# Design review: a minibinder against a phage NinX family protein

The target was a phage NinX family protein from Enterobacteriaceae, or possibly one domain of it.

Target sequence: MKIKTEDLLGIQLDCAAALAIGQKVDFDADTGCLWLEERDVWFTWSPSTEWAQCGPMMENLSISCYQSADPATGKLYHWVGVNELVSPGRRRGLVADNPRTAICRAVVFAKIGHEVDIPDELAEKEPA

Starting binder sequence: SPEIERLRRQIEEIYRRAPGNPKVAHIFAAYERMMAHPEKVSPESMERALRKMLSAMQYAVAQ

Here is the predicted structure of the unmutated complex.
């Protein structure tokens, strides 16, 4: 299933981020989670909700993240993630309601591009 | 199965002691979804899933 990078969220975004950085993850339908194993320890993969997984990607891929404010009110507006190492033609701010989502979208955009192919088993509709 | 019951007790104990830990809560939600329909999961798959969830919860509380 093809999804626009700017529309990625939750487990679909987490999966796309793994694809982007070459992190092997497996979806487990019984738990509904993405899993990785490292040194015989199991972890869920969810960088869009965990700074401990998001931060290393931000650092390794030189993602800038900043908050945009409404100049008229000074109130915070949205988060923007930008990969600073891509060519100008691919450099684009990815917006989101939270910083981790913005960063993860920027990672996917920098490494994969405008669209990503997500396994159909991770479709937006969750098993009821 | 005695092993499945042992794993379930350990998972539930960790949640009882650390319900405010975001990682513990996240994994426990997955545990509850699976345990809502335990008949849909083979004993082998159930044990593997419970071991993964327990491992991740134990790591989360050790941080």
């Amino acid at each position: 299933m093809k999804i626009k990078t700017e529309d990625l969220l939750g487990i679909q975004l987490d999966c796309a981020a793994a694809l982007a950085i070459g992190q092997k993850v497996d979806f487990d339908a019984d738990t509904g989670c993405l899993w990785l194993e490292e040194r015989d320890v199991w972890f869920t993969w969810s960088p869009s909700t965990e700074w401990a997984q998001c931060g290393p990607m931000m650092e390794n891929l030189s993602i800038s993240c900043y908050q945009s404010a409404d100049p008229a009110t000074g109130k915070l507006y949205h988060w923007v993630g930008v990969n600073e190492l891509v060519s100008p033609g691919r450099r684009r701010g990815l917006v989101a309601d939270n910083p981790r989502t913005a960063i993860c979208r920027a990672v996917v955009f920098a490494k994969i591009g405008h669209e990503v192919d997500i396994p159909d088993e991770l479709a937006e509709k969750e098993p009821a | 199965s005695p092993e499945i019951e042992r794993l379930r007790r350990q998972i539930e104990e960790i949640y009882r002691r650390a319900p405010g830990n975001p990682k513990v809560a996240h994994i426990f939600a997955a545990y509850e979804r699976m345990m809502a329909h335990p008949e849909k999961v083979s004993p082998e798959s159930m044990e593997r899933a419970l071991r993964k969830m327990l491992s991740a919860m134990q790591y989360a509380v050790a941080q």

All structures and binding effects described here came from computation rather than measurement.

## Design 1: Met53 to Thr

Changing Met53 to Thr was predicted to render the binder less potent than the starting design, the first reference. In the binder's third helix, Met53 had rested against target Thr31 and Trp35. The variant could not be placed reliably, but a short, polar threonine plausibly could not cover the surface that flexible methionine had reached. The edit was dropped.

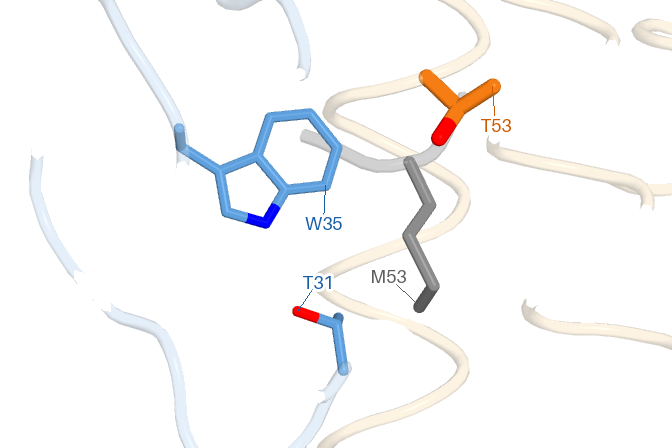
Met53 to Thr beside target Thr31 and Trp35, with the old side chain gray, the new one orange and target residues blue. Dashes in these pictures mark polar contacts in a single prediction; the text goes by what most predictions agree on, which may be fewer bonds.

## Design 2: Lys52 to Tyr and Ser55 to Val

The mutant with Lys52 to Tyr and Ser55 to Val was expected to bind far less avidly than the reference. On the third helix, Lys52 had formed a salt bridge with target Asp28 and lain against target Trp35 and Trp42. Binder Ser55 had touched that same Trp42 and hydrogen-bonded to its backbone. No dependable arrangement emerged for the variant. Losing the charge, the serine hydroxyl or both could have been responsible, and neither edit was kept.

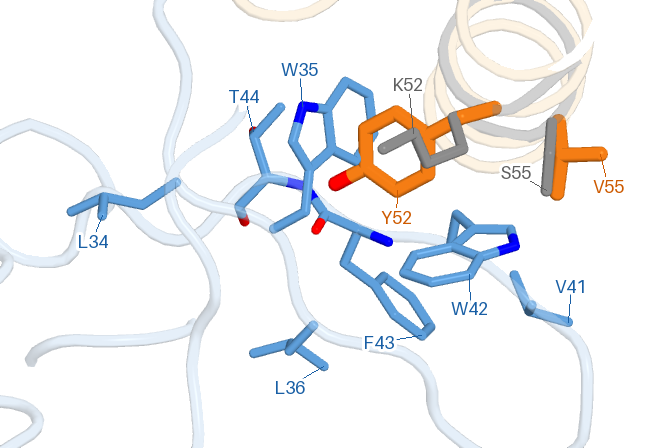
Lys52 to Tyr and Ser55 to Val, laid onto the reference pose near target Trp35, Trp42 and their neighbors.

## Design 3: His26 to Trp and Met53 to Val

For the variant with His26 to Trp and Met53 to Val, expected binding was weaker than the reference's. His26, in the second helix, had only grazed target Cys33 and Thr44, while Met53 had met target Thr31 and Trp35. The new contacts were uncertain. A short, branched residue at position 53 may have fallen short again, although the bulky tryptophan could also have contributed. The reference stood.

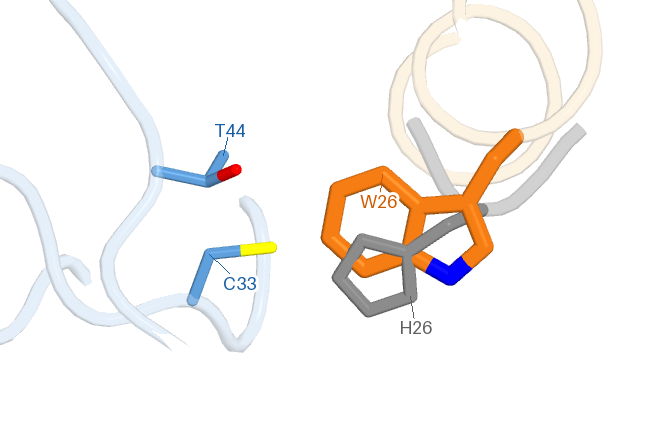
His26 to Trp, with target Cys33 and Thr44.

## Design 4: Ser45 to Arg and Ala56 to Glu

Together, Ser45 to Arg and Ala56 to Glu lowered predicted binding potency relative to the reference. Both sat in the third helix, where Ser45 had brushed target Asp30 and Ala56 had lain against target Trp35. With no reliable complex to inspect, one possible explanation was that a charged glutamate fitted poorly where a methyl group had met an aromatic ring. The arginine's share was unknown, and both edits were discarded.

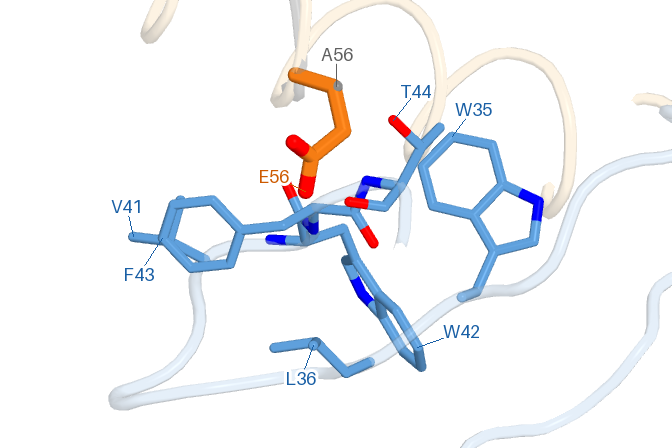
Ala56 to Glu, laid onto the reference pose among target residues including Trp35, Trp42 and Phe43.

## Design 5: Lys52 to Arg

The Lys52 to Arg mutant was predicted to bind far more avidly than the reference. Arginine preserved the packing against target Trp35 and Trp42 but moved the salt bridge from target Asp28 to Asp26. Its longer reach and flat guanidinium group probably suited a site combining carboxylates with aromatic rings. The gain came even though binder Lys23 lost its hydrogen bond to target Thr44. This design became the reference.

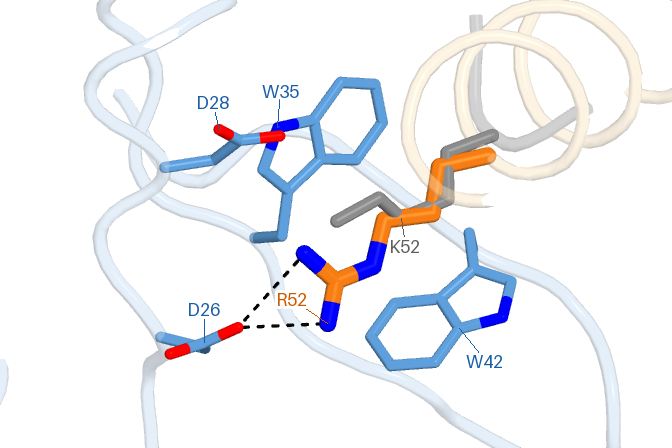
Lys52 to Arg, with target Asp26, Asp28, Trp35 and Trp42.

## Design 6: Lys40 to Arg

For the Lys40 to Arg variant, expected binding was about on par with the reference's. This binder loop residue made only glancing contact with target Asp30, before and after. Exchanging one positive side chain for another at the rim apparently mattered little, and the reference stayed as it was.

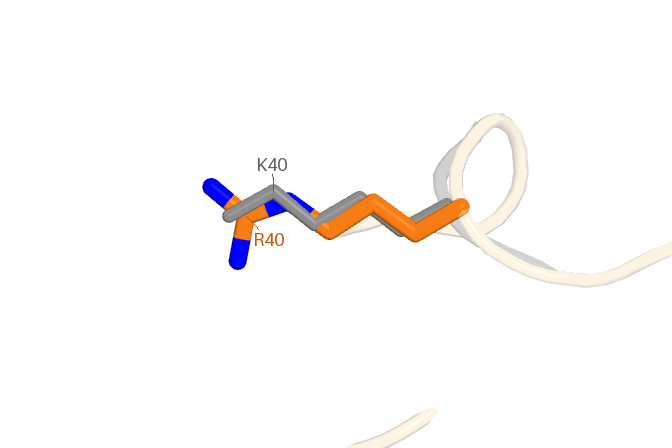
Lys40 to Arg, with no target residue close enough to be drawn.

## Design 7: Arg33 to Tyr and Ala56 to Ile

Arg33 to Tyr with Ala56 to Ile was computed to render the binder far less potent than the reference. There, Arg33 of the second helix had only skimmed target Thr31, and Ala56 had sat against target Trp35. The variant found no convincing placement. Isoleucine may have crowded a close approach to the target, but the tyrosine's effect could not be separated out. Neither edit was retained.

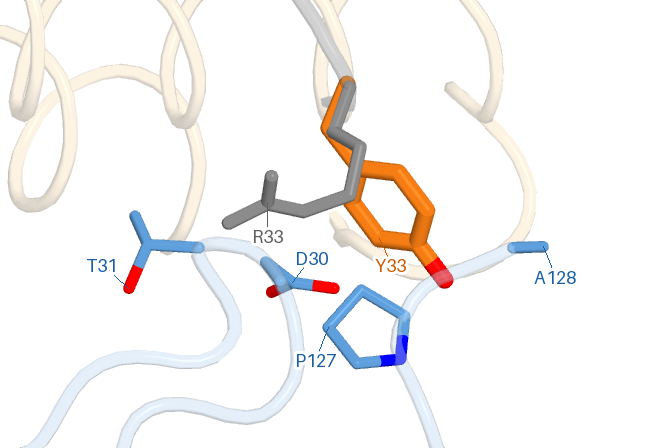
Arg33 to Tyr, laid onto the reference pose near target Asp30, Thr31, Pro127 and Ala128.

## Design 8: Ser45 to Asn and Tyr59 to Phe

The mutant carrying Ser45 to Asn and Tyr59 to Phe was expected to bind much less avidly than the reference. Ser45 had lightly touched target Asp30, and Tyr59, late in the third helix, had rested on target Val41 and Phe43. Both edits removed a hydroxyl, but the old contacts did not explain so large a loss, and the new ones were unresolved. The pair was set aside.

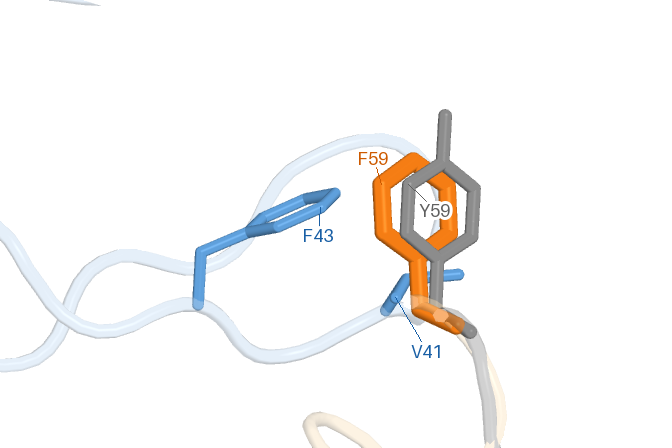
Tyr59 to Phe, laid onto the reference pose beside target Val41 and Phe43.

## Design 9: Ala30 to Ile and Lys40 to Arg

For the variant combining Ala30 to Ile and Lys40 to Arg, predicted binding was stronger than the reference's. In the second helix, Ala30 had scarcely reached target Thr31 and Cys33, whereas isoleucine settled against both. Binder Arg40, like the lysine before it, only grazed target Asp30. Because that edit had made little difference alone, the added nonpolar packing at binder position 30 was the likelier cause. Both edits entered the new reference.

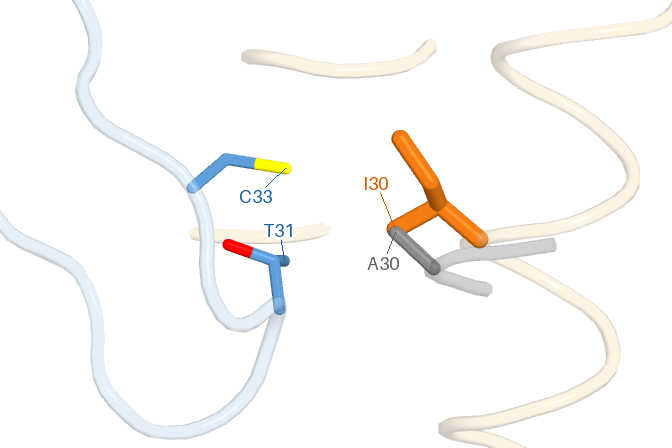
Ala30 to Ile, with target Thr31 and Cys33.

## Design 10: Gly20 to Asp and Ala56 to Ser

Gly20 to Asp with Ala56 to Ser raised predicted binding potency above the reference's. Position 20, in a binder loop, had no lasting target contact in either form. Ala56 had by now only brushed target Trp35 and Trp42, and serine added a hydrogen bond to the Trp42 backbone. Binder His26 also gained a hydrogen bond to target Thr44, while binder Met53 lost contact with target Thr31. A small hydroxyl-bearing residue seemed well suited to the exposed backbone, although neither edit was tested alone. Both were carried forward in the new reference.

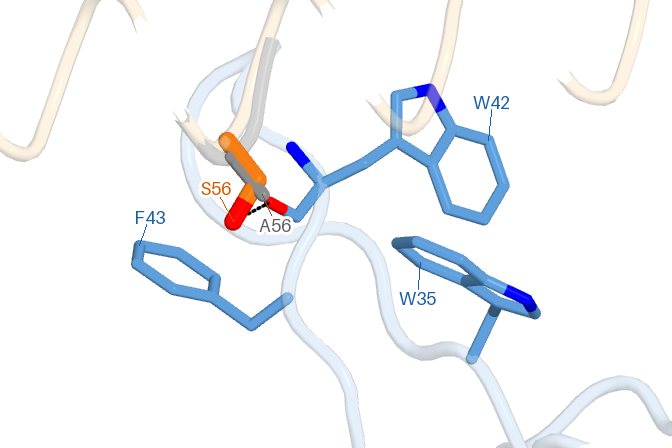
Ala56 to Ser, with target Trp35, Trp42 and Phe43.

## Design 11: Arg52 to Met

The Arg52 to Met mutant was predicted to bind far less avidly than the reference. Methionine still lay against target Trp35 and Trp42 and also met Asp28, but the salt bridge to target Asp26 was gone. New contacts elsewhere, a salt bridge from binder Arg48 to target Asp28 and packing of binder Met53 against target Thr31, did not compensate. This suggested that covering the tryptophans was insufficient without a well-placed charge. Arg52 stayed.

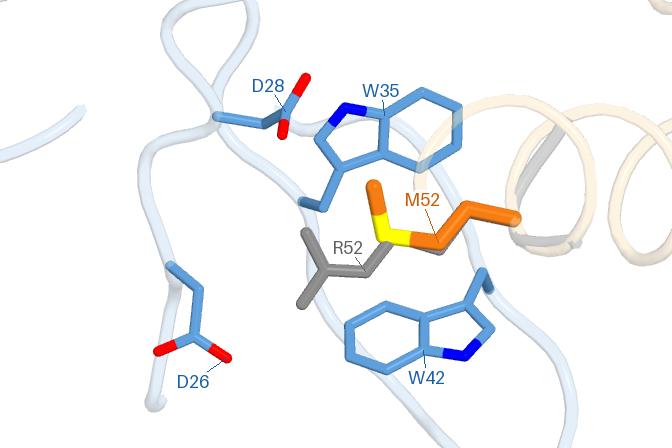
Arg52 to Met, with target Asp26, Asp28, Trp35 and Trp42.

## Design 12: Ser55 to Phe and Tyr59 to Arg

With Ser55 to Phe and Tyr59 to Arg, binding was expected to be far weaker than the reference's. The binder sat differently, and neither new residue held a target contact. Gone were the serine's hydrogen bond to the target Trp42 backbone and the tyrosine's packing against target Val41 and Phe43. Bulk at the first site or charge at the second may have displaced the helix. Both edits were dropped.

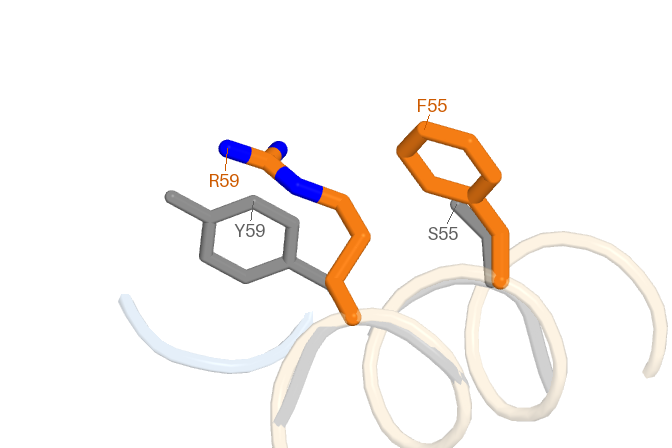
Ser55 to Phe and Tyr59 to Arg, with the old binder laid onto the new pose and no target residue near enough to draw.

## Design 13: Ile30 to Leu and Tyr59 to Ala

Ile30 to Leu and Tyr59 to Ala were predicted to leave the binder much less potent than the reference. Leucine kept contact with target Cys33 but not Thr31, and alanine reached target Val41 but not Phe43. A hydrogen bond that the reference made from binder Ser45 to target Asp30 also disappeared. Thinner packing on both helices probably contributed, in unknown proportions, and the reference was unchanged.

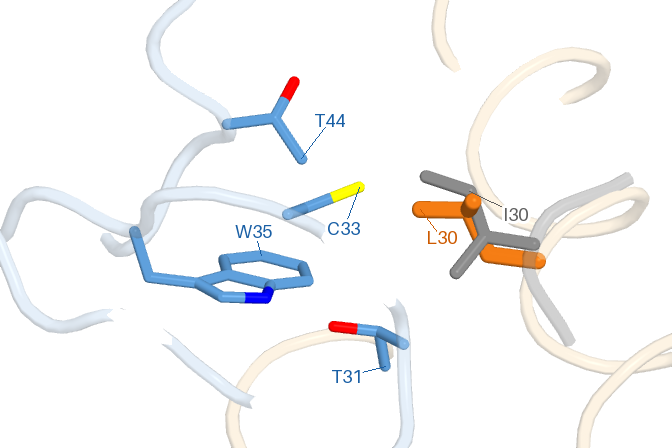
Ile30 to Leu, with target Thr31, Cys33, Trp35 and Thr44.

## Design 14: Arg52 to Asn

The Arg52 to Asn mutant was expected to bind far less avidly than the reference. The binder adopted another orientation, in which asparagine merely skimmed target Thr31, Gly32 and Cys33. Short and neutral, it presumably could replace neither arginine's salt bridge to target Asp26 nor its reach across target Trp35 and Trp42. The edit was not kept.

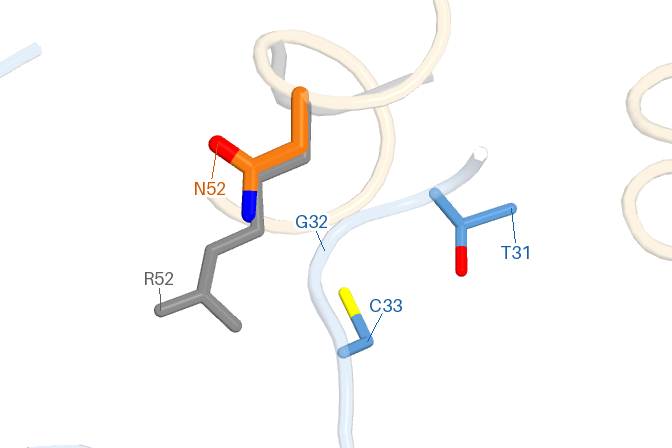
Arg52 to Asn near target Thr31, Gly32 and Cys33, with the old binder laid onto the new pose.

## Design 15: Ile30 to Leu and Tyr59 to Val

For the variant with Ile30 to Leu and Tyr59 to Val, computed binding was far weaker than the reference's. In a rearranged complex, binder residue 30 left target Thr31 and Cys33 for Asp28 and Trp35, and the new valine made no consistent target contact. Losing the ring that had covered target Val41 and Phe43 may have loosened the original arrangement, though leucine again confounded that reading. Neither edit went forward.

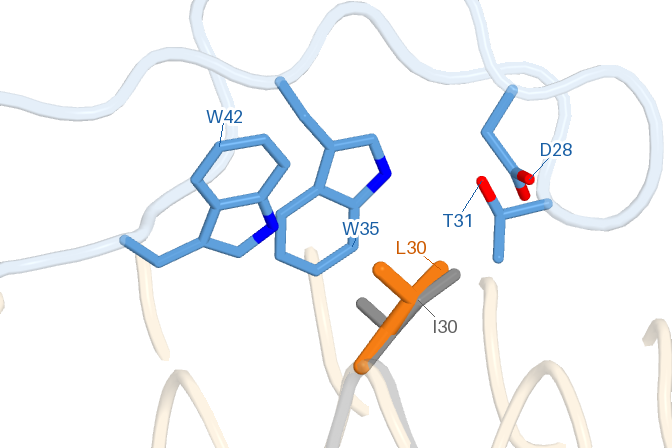
Ile30 to Leu near target Asp28, Thr31, Trp35 and Trp42, with the old binder laid onto the new pose.

## Design 16: Ile30 to Ala and Arg52 to Lys

Ile30 to Ala and Arg52 to Lys, both returns to starting residues, sharply reduced predicted binding potency against the reference. Alanine touched target Thr31 but gave up Cys33, while lysine kept the tryptophan contacts and paired with target Asp28 in place of Asp26. Binder Met53 regained target Thr31, and binder Ser45 lost its hydrogen bond to target Asp30. The result agreed with designs 5 and 9, and Ile30 and Arg52 remained.

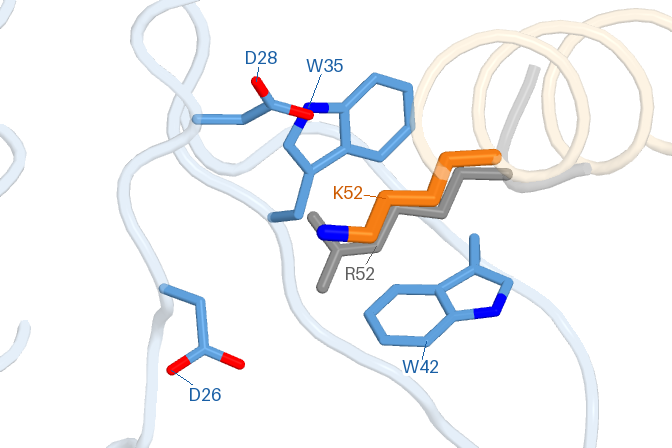
Arg52 to Lys, with target Asp26, Asp28, Trp35 and Trp42.

## Design 17: Arg52 to Ile and Ser55 to Val

The mutant with Arg52 to Ile and Ser55 to Val was predicted to bind much less avidly than the reference. Its placement was uncertain, but neither nonpolar side chain could have reproduced the salt bridge to target Asp26 or the hydrogen bond to the target Trp42 backbone. Those losses offered a likely explanation, and both edits were discarded.

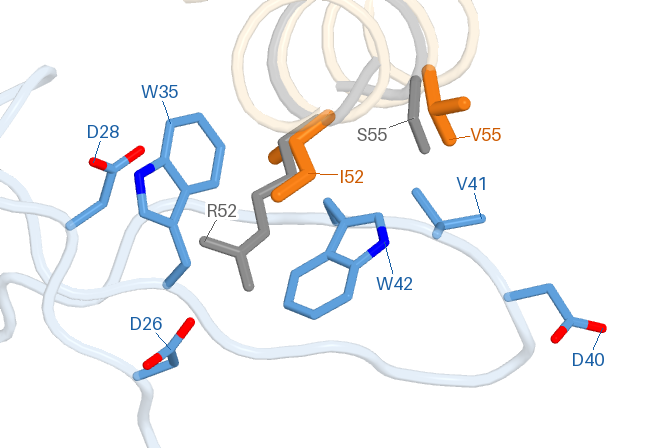
Arg52 to Ile and Ser55 to Val, laid onto the reference pose near target residues including Asp26, Trp35 and Trp42.

## Design 18: Arg52 to Ile and Tyr59 to His

For the variant pairing Arg52 to Ile with Tyr59 to His, expected binding was far weaker than the reference's. No trustworthy complex emerged. Isoleucine lacked the charge that had engaged target Asp26, and histidine offered target Val41 and Phe43 a smaller, more polar ring. Removing arginine might have been enough, so histidine's own effect stayed unknown. The reference held.

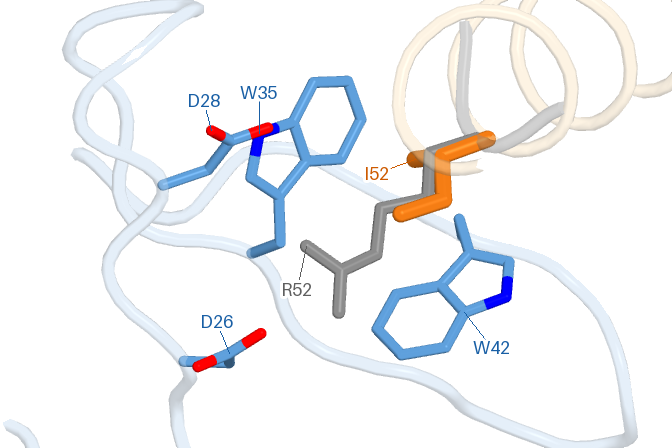
Arg52 to Ile, laid onto the reference pose with target Asp26, Asp28, Trp35 and Trp42.

## Design 19: Val41 to Lys

Changing binder Val41 to Lys was predicted to render it neither appreciably more nor less potent than the reference. Either residue at this loop position leaned on target Asp30. Elsewhere, binder Met46 gained a backbone hydrogen bond to target Asp30, binder Arg52 added a salt bridge to target Asp28, and binder Met53 regained target Thr31. The contacts did not explain why these additions brought no benefit. The edit was left out.

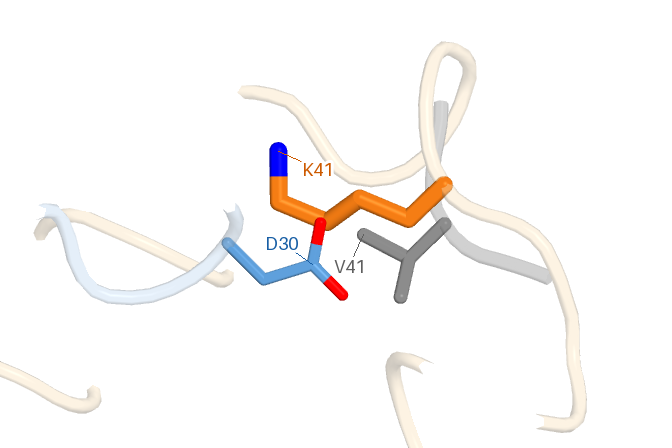
Binder Val41 to Lys, with target Asp30.

## The retained edits

Design 10 was the best overall, with a confidently modelled interface and far stronger predicted binding than the start. It carried Gly20 to Asp, Ala30 to Ile, Lys40 to Arg, Lys52 to Arg and Ala56 to Ser.

Final binder sequence: SPEIERLRRQIEEIYRRAPDNPKVAHIFAIYERMMAHPERVSPESMERALRRMLSSMQYAVAQ

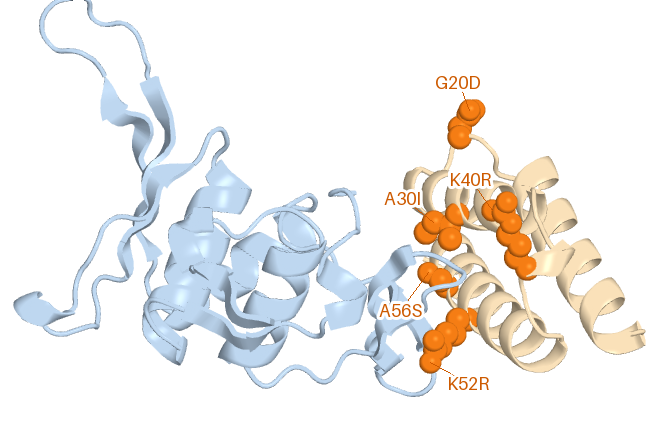
The whole final complex, with the target pale blue, the binder pale orange and side chains that differ from the start as orange spheres.

## What the predictions favored

The clearest preference was for arginine at binder position 52, pairing with target Asp26 while lying against Trp35 and Trp42. Lysine, methionine and asparagine each fared far worse in direct comparisons. Beside it, the predictions favored long, flexible Met53 over threonine against target Trp35.

The remaining preferences rested on paired edits and were less certain. On the third helix, they pointed to serines at 55 and 56, small enough to approach the target Trp42 backbone and able to hydrogen-bond to it, and to tyrosine at 59 over target Val41 and Phe43. On the second helix, they favored isoleucine at 30 against target Thr31 and Cys33. Binder His26 bonded to target Thr44, and binder Met34, Val41 and Ser45 completed the interface around target Asp30.

The edits tried alone at binder loop positions 40 and 41 made little difference. The predictions argued most firmly against replacing Arg52 or shortening Met53, and more tentatively against larger side chains at 55 and 56 or giving up the tyrosine at 59.